# Designing a minibinder against Glutaredoxin-C2

The site on Glutaredoxin-C2 from Arabidopsis thaliana posed a problem of mixed chemistry. Two exposed tyrosines, a cysteine, a proline and a valine formed a largely nonpolar patch bordered by charged side chains, and a binder had to cover the patch while accommodating its rim.

Target sequence: MAMQKAKEIVNSESVVVFSKTYCPYCVRVKELLQQLGAKFKAVELDTESDGSQIQSGLAEWTGQRTVPNVFIGGNHIGGCDATSNLHKDGKLVPLLTEAGAIAGKTATTSA

Starting 64-residue minibinder: QLVVRFKILKDYYRIIMYRREGKRLVKIRDVLVPKNSKDAEEVRRFRERLKNGDKEGFEFIEEN

In silico complex, binder last:
Amino acid sequence: MAMQKAKEIVNSESVVVFSKTYCPYCVRVKELLQQLGAKFKAVELDTESDGSQIQSGLAEWTGQRTVPNVFIGGNHIGGCDATSNLHKDGKLVPLLTEAGAIAGKTATTSA
Amino acid sequence: QLVVRFKILKDYYRIIMYRREGKRLVKIRDVLVPKNSKDAEEVRRFRERLKNGDKEGFEFIEEN
């Protein structure tokens, strides 16, 4: 039940960050994504009524119980270190672009 | 670039986060976590991580 809810959330957006409002590592990941111009959904598990169940479902599904827990294009990326390492390797921006999360500066003539 | 100020109060942990923008700090979070909550264990874990850990992404200041 909770694992299926986590999967539904992940598939609803190009980028999903499972997060807690007090967690500095979560904020760092969100700041990085914002600096790159990426669209993302943050799910603040400490404010969600079923946040603990969702977190347990993520652990069961992915093996990662910790936040931040990052998904791009429906694929599990990992936490703060994993996301930062992809960026250092020049791989994060292509993943975000492929997922449709980066709003390019190229003019778009259709809605 | 993220500055984390951690304060231990009587009944709460206070976590204050700033973004460094040029010469100034902009507060982006200021959160109280009750010491008797389940979240308090996670707060204690990341406090230890920050004290000993990831200096490239954080500047950590602890005040008691």

All structures and binding effects were computed rather than measured, and may be mistaken.

## 1. Positions 28, 46 and 57

The first variant changed the binder's isoleucine 28 to arginine, phenylalanine 46 to tryptophan and glycine 57 to aspartate. Phe46, on the helix, lay across target Tyr22, Cys23, Pro24 and Tyr25. Ile28 grazed target Val27 and Glu31, and Gly57 grazed Arg28.

The predicted effect on binding was unfavorable. Arg28 and Asp57 of the binder formed salt bridges with target Glu31 and Arg28, respectively, but Trp46 reached only Pro24 and Tyr25. Charge pairs at the rim may not have repaid the lost central packing.

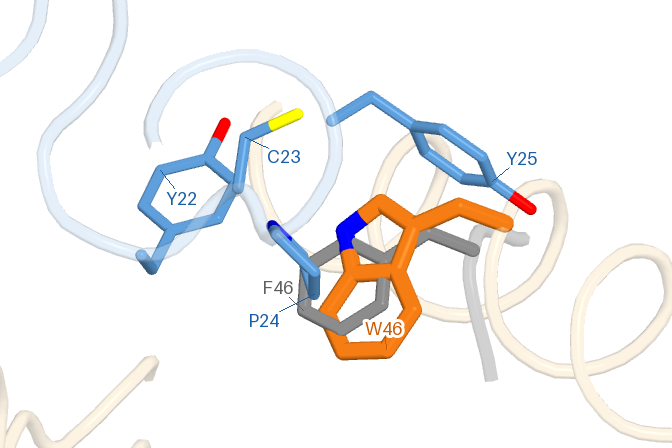
Phenylalanine 46 to tryptophan beside target Tyr22 through Tyr25, with the old side chain gray, the new one orange and target residues blue. Each close-up shows one of several predicted models, with close polar atoms joined by dashes; the text goes by what most predictions agree on, which may be fewer bonds.

## 2. Positions 33, 43 and 46

Valine 33 to isoleucine and valine 43 to leucine enlarged two binder residues touching target Tyr22, while phenylalanine 46 to serine removed the ring over the patch.

The variant was modelled as a weaker binder than the starting design. Ile33 and Leu43 still met Tyr22, but Ser46 made no lasting contact, and binder Leu50 left target Tyr25. Uncovering the nonpolar patch was the likeliest cost.

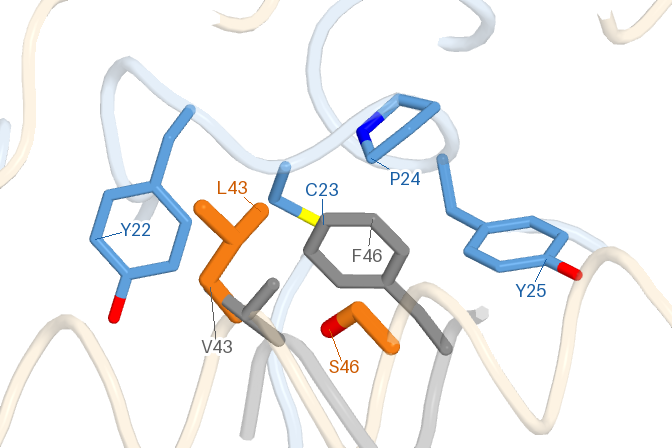
Phenylalanine 46 to serine and valine 43 to leucine, with target Tyr22 through Tyr25.

## 3. Positions 17, 42 and 54

This variant combined methionine 17 to tyrosine, glutamate 42 to valine and aspartate 54 to glutamate. Met17, on the second strand, touched target Tyr22, Cys23, Pro24 and Val27. Glu42 paired with target Lys20 and hydrogen-bonded to Tyr22 and Gln55, while Asp54 sat near target Asp81.

There was reason to expect neither stronger nor weaker binding, so the starting design stayed. Tyr17 hydrogen-bonded to the Tyr22 backbone and touched Pro24 and Val27, Val42 rested on Tyr22, and Glu54 cleared the like charge. These gains may have offset the loss of Glu42's polar bonds.

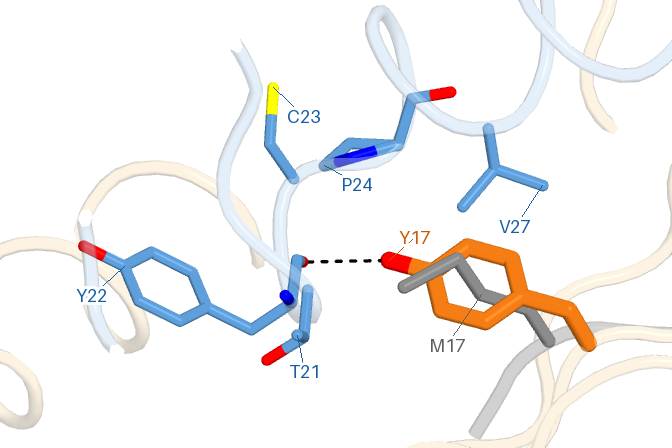
Methionine 17 to tyrosine, with target Tyr22, Pro24 and Val27.

## 4. Positions 17, 23 and 46

Methionine 17 to phenylalanine and phenylalanine 46 to isoleucine altered two residues covering the patch. Lysine 23 to arginine changed a binder loop that made no stable contact.

The predicted hold on the target tightened, and this became the working design. Phe17 kept all of methionine's partners, Ile46 touched Tyr22 and Pro24, and Arg23 stayed off the interface. A rigid ring at 17 plausibly suited the target's proline and tyrosine rings, although this variant alone could not assign credit.

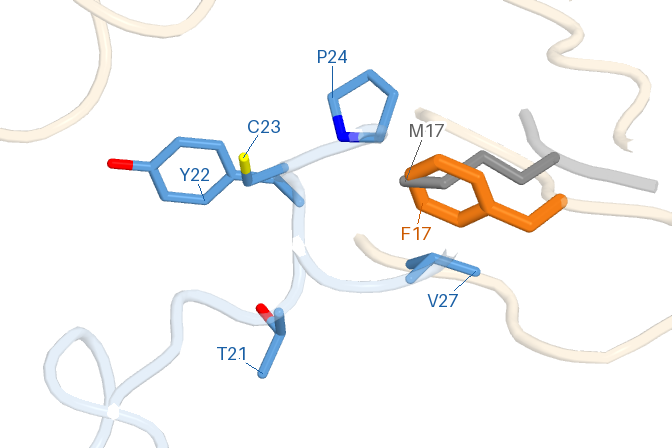
Methionine 17 to phenylalanine, with target Tyr22, Cys23, Pro24 and Val27.

## 5. Positions 16, 45 and 55

Next came isoleucine 16 to valine, arginine 45 to glutamate and lysine 55 to aspartate, in a strand, the helix and a loop. None of the old residues consistently met the target.

Computed binding strength grew slightly, and all three were carried forward. Only Asp55 reached the target, lying against Tyr25 and hydrogen-bonding to it, while binder Asp54 lost its own bond to that tyrosine. This exchange might explain why the gain was small.

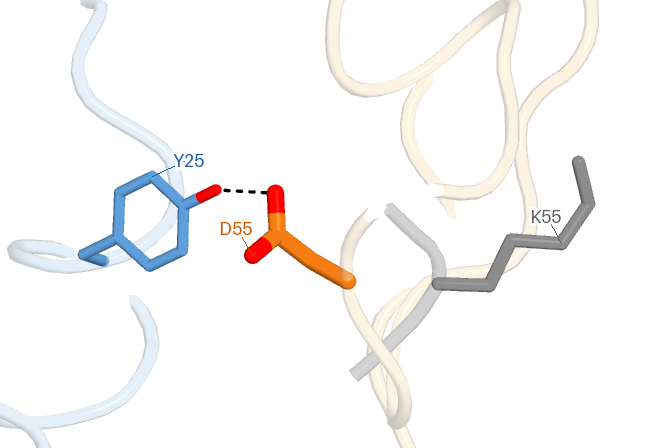
Lysine 55 to aspartate, with target Tyr25.

## 6. Positions 38, 56 and 58

The substitutions were lysine 38 to glutamine, glutamate 56 to tryptophan and phenylalanine 58 to tryptophan. Lys38 brushed target Ser52, Glu56 made a backbone hydrogen bond to target Arg28, and Phe58, on the fourth strand, covered Pro24, Tyr25 and Arg28.

The modelled effect was unfavorable. Trp56 spread over target Tyr25, Arg28, Cys80, Asp81 and Ser84, but Trp58 shifted to Pro24 and Val27, Gln38 lay free, and Asp55 stopped packing against Tyr25. The bulky rings may have disturbed an existing fit.

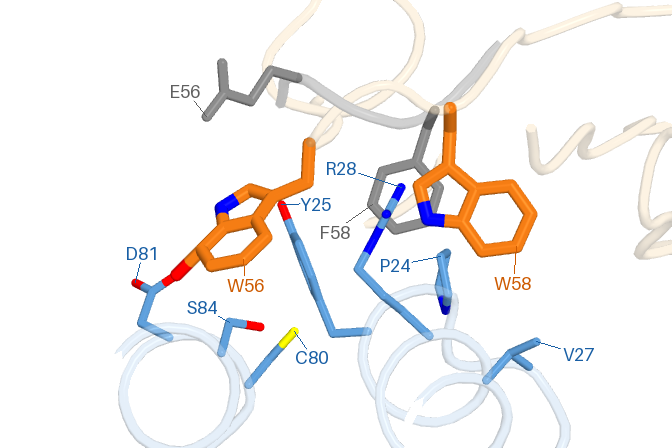
Glutamate 56 and phenylalanine 58 to tryptophan, with target Pro24, Tyr25, Arg28 and Asp81.

## 7. Positions 15, 17 and 38

Isoleucine 15 to leucine and lysine 38 to proline replaced residues that skimmed target Tyr22 and Ser52, respectively. Phenylalanine 17 to methionine restored the original side chain over the patch.

The result was predicted to bind equally well and was not adopted. Met17 missed Cys23 and Pro38 made no contact, but binder Leu15, Leu2 and Val4 all gained packing against Pro24, perhaps compensating.

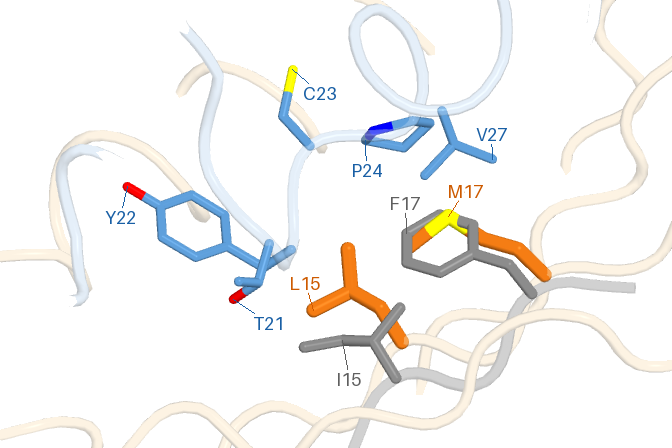
Phenylalanine 17 to methionine and isoleucine 15 to leucine, with target Tyr22, Cys23 and Pro24.

## 8. Position 2

Leucine 2 to isoleucine changed a first-strand residue that rested on target Val27 and Arg28.

Binding was expected to stay about the same, and Leu2 remained. Ile2 kept both partners and added target Glu31, while binder Glu56 lost its backbone bond to Arg28. Either aliphatic shape seemed adequate.

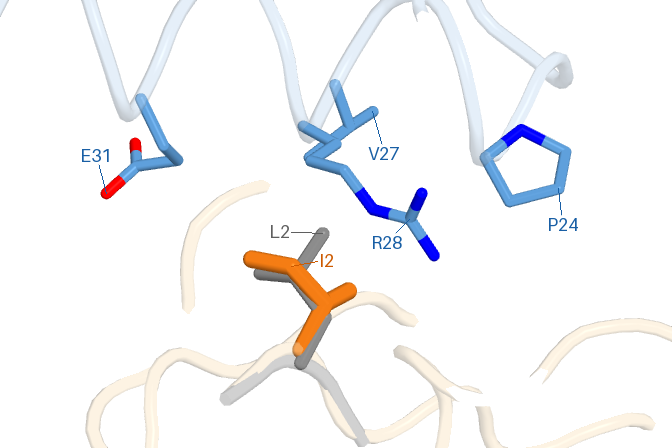
Leucine 2 to isoleucine, with target Val27, Arg28 and Glu31.

## 9. Positions 2, 17 and 29

Leucine 2 to isoleucine and phenylalanine 17 to methionine were joined by arginine 29 to glutamine. Arg29, on the third strand, touched target Thr21 and paired with Glu44, close to the positive Lys30.

The modelled hold stayed as it was, and so did the working design. Ile2 touched only Arg28, Met17 covered the patch, and Gln29 hydrogen-bonded to the Thr21 backbone. Removing the charge gave up both an attraction and a repulsion, which may have roughly cancelled.

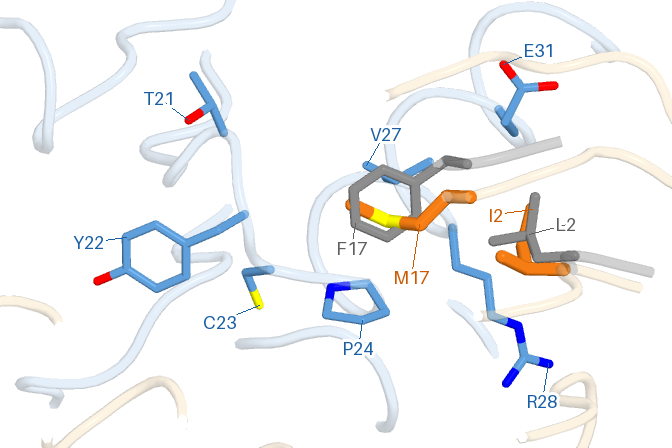
Phenylalanine 17 to methionine and leucine 2 to isoleucine, with target Tyr22, Pro24, Val27 and Arg28.

## 10. Position 17

Phenylalanine 17 to methionine was then made alone, removing the ring that met target Tyr22, Cys23, Pro24 and Val27.

Predicted binding strength shrank. Met17 reached the same residues, although binder Ile28 lost target Glu31 and Leu50 lost Pro24. Phenylalanine's flat, less flexible surface probably fitted better, which suggested that accompanying substitutions had masked methionine's cost in variants 7 and 9.

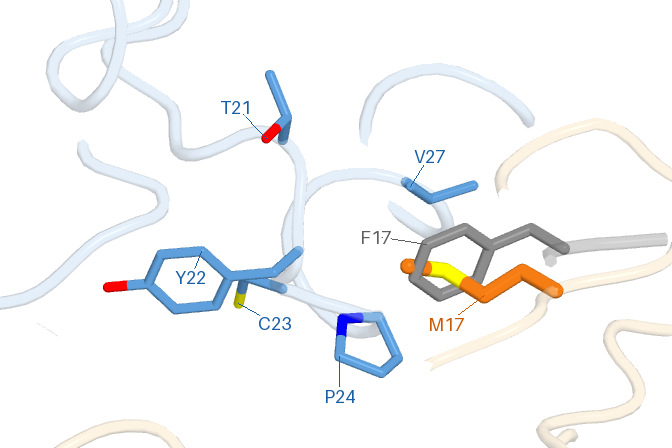
Phenylalanine 17 to methionine, with target Tyr22, Cys23, Pro24 and Val27.

## 11. Positions 29, 39 and 50

This variant carried arginine 29 to asparagine, aspartate 39 to methionine and leucine 50 to isoleucine. Arg29 had paired with target Glu44. On the helix, Asp39 had hydrogen-bonded to Tyr22 and Leu50 had touched Pro24.

The computed effect was strongly unfavorable. Asn29 bonded to the Thr21 backbone and Ile50 kept Pro24, but Met39 met Tyr22 without a hydrogen bond, and binder Glu42 and Ile46 stopped packing there. Loosening around Tyr22 was a plausible cause, though no substitution was isolated.

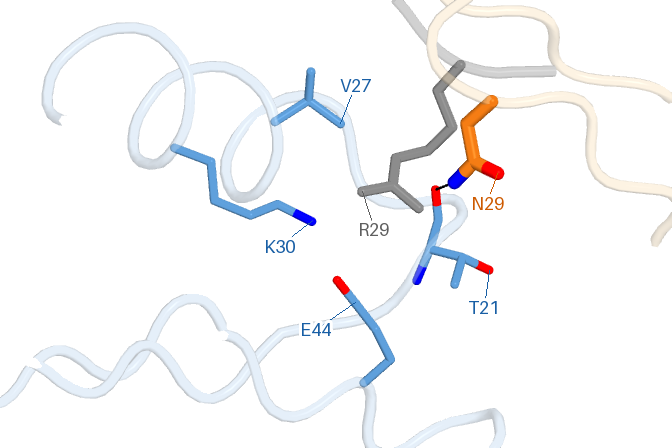
Arginine 29 to asparagine, with target Thr21, Lys30 and Glu44.

## 12. Positions 2, 28 and 29

Leucine 2 to tyrosine, isoleucine 28 to tyrosine and arginine 29 to threonine all lay on the binder's sheet. Leu2 had touched target Val27 and Arg28, Ile28 had met Glu31, and Arg29 had reached Thr21 and Glu44.

The variant was predicted to be a much weaker binder. Both tyrosines hydrogen-bonded to target Glu31, Tyr28 also bonded to Gln34, and Thr29 only grazed Val27. Meanwhile binder Phe17, Val31 and Phe58 lost Cys23, Tyr22 and Tyr25, respectively. Added bulk at the rim may have levered the sheet off the patch.

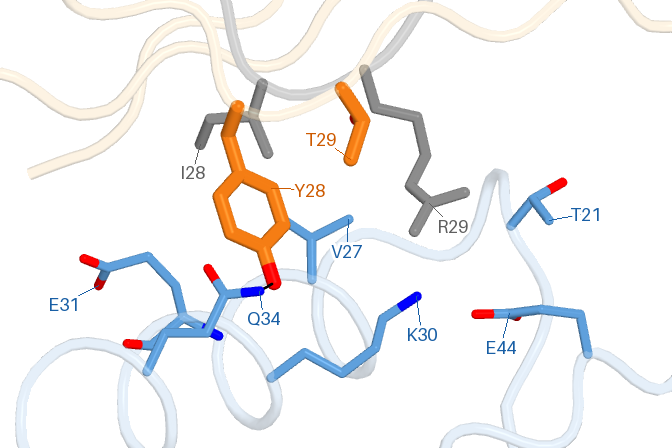
Isoleucine 28 to tyrosine and arginine 29 to threonine, with target Val27, Lys30, Glu31 and Gln34.

## 13. Positions 2, 17 and 45

Leucine 2 to isoleucine and phenylalanine 17 to methionine, both at contacts with target Val27, returned with glutamate 45 to arginine, which lay off the interface.

Modelled binding strength persisted, and nothing was carried forward. Ile2 and Met17 kept their predecessors' partners, and Arg45 stayed clear. The contacts did not explain why methionine was tolerated here.

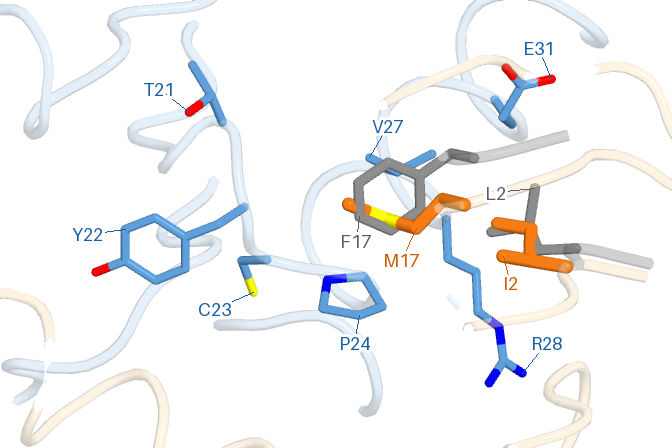
Phenylalanine 17 to methionine and leucine 2 to isoleucine, beside target Tyr22, Pro24, Val27 and Arg28.

## 14. Position 39

Aspartate 39 to tyrosine replaced a helix residue that both touched and hydrogen-bonded to target Tyr22.

There was reason to expect stronger binding, and the substitution was kept. Tyr39 gave up the hydrogen bond but lay against target Tyr22 and Asp46, while binder Lys38 bonded to Ser52. Broader packing and removal of a negative charge near Asp46 probably helped. The lost bond alone was therefore unlikely to explain variant 11.

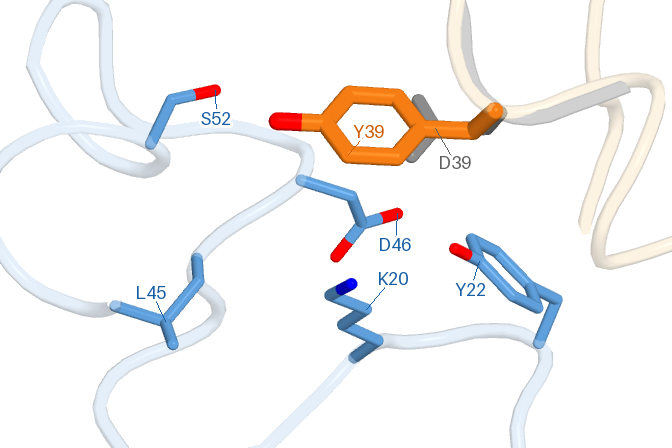
Aspartate 39 to tyrosine, with target Tyr22, Asp46 and Ser52.

## What the target favored

Variant 14 was the best design overall, predicted to bind far better than the start. It carried Val16, Phe17, Arg23, Tyr39, Glu45, Ile46 and Asp55.

Final sequence: QLVVRFKILKDYYRIVFYRREGRRLVKIRDVLVPKNSKYAEEVREIRERLKNGDDEGFEFIEEN

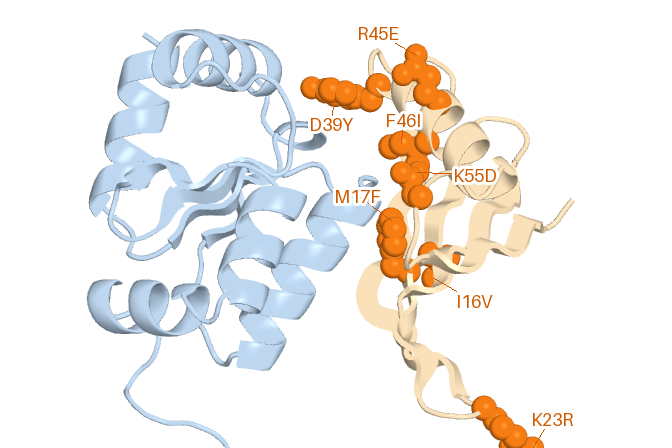
The final complex, with the target pale blue, the binder pale orange and side chains that differ from the start as orange spheres.

The predictions favored close nonpolar cover of target Tyr22 through Val27. On the binder, single substitutions supported phenylalanine at 17 and tyrosine at 39, and allowed leucine or isoleucine at 2. Aliphatic residues at 31, 33, 43 and 46 surrounded Tyr22, while Phe58 and Asp55 held Tyr25. At the rim, binder Arg19 and Glu42 paired with target Glu31 and Lys20.

The predictions disfavored variants with serine or tryptophan at 46, tryptophans at 56 and 58, tyrosines at 2 and 28, or Asn29 with Met39 and Ile50, though all were tested only in combination. New rim contacts generally did not appear worth a looser fit on the central patch.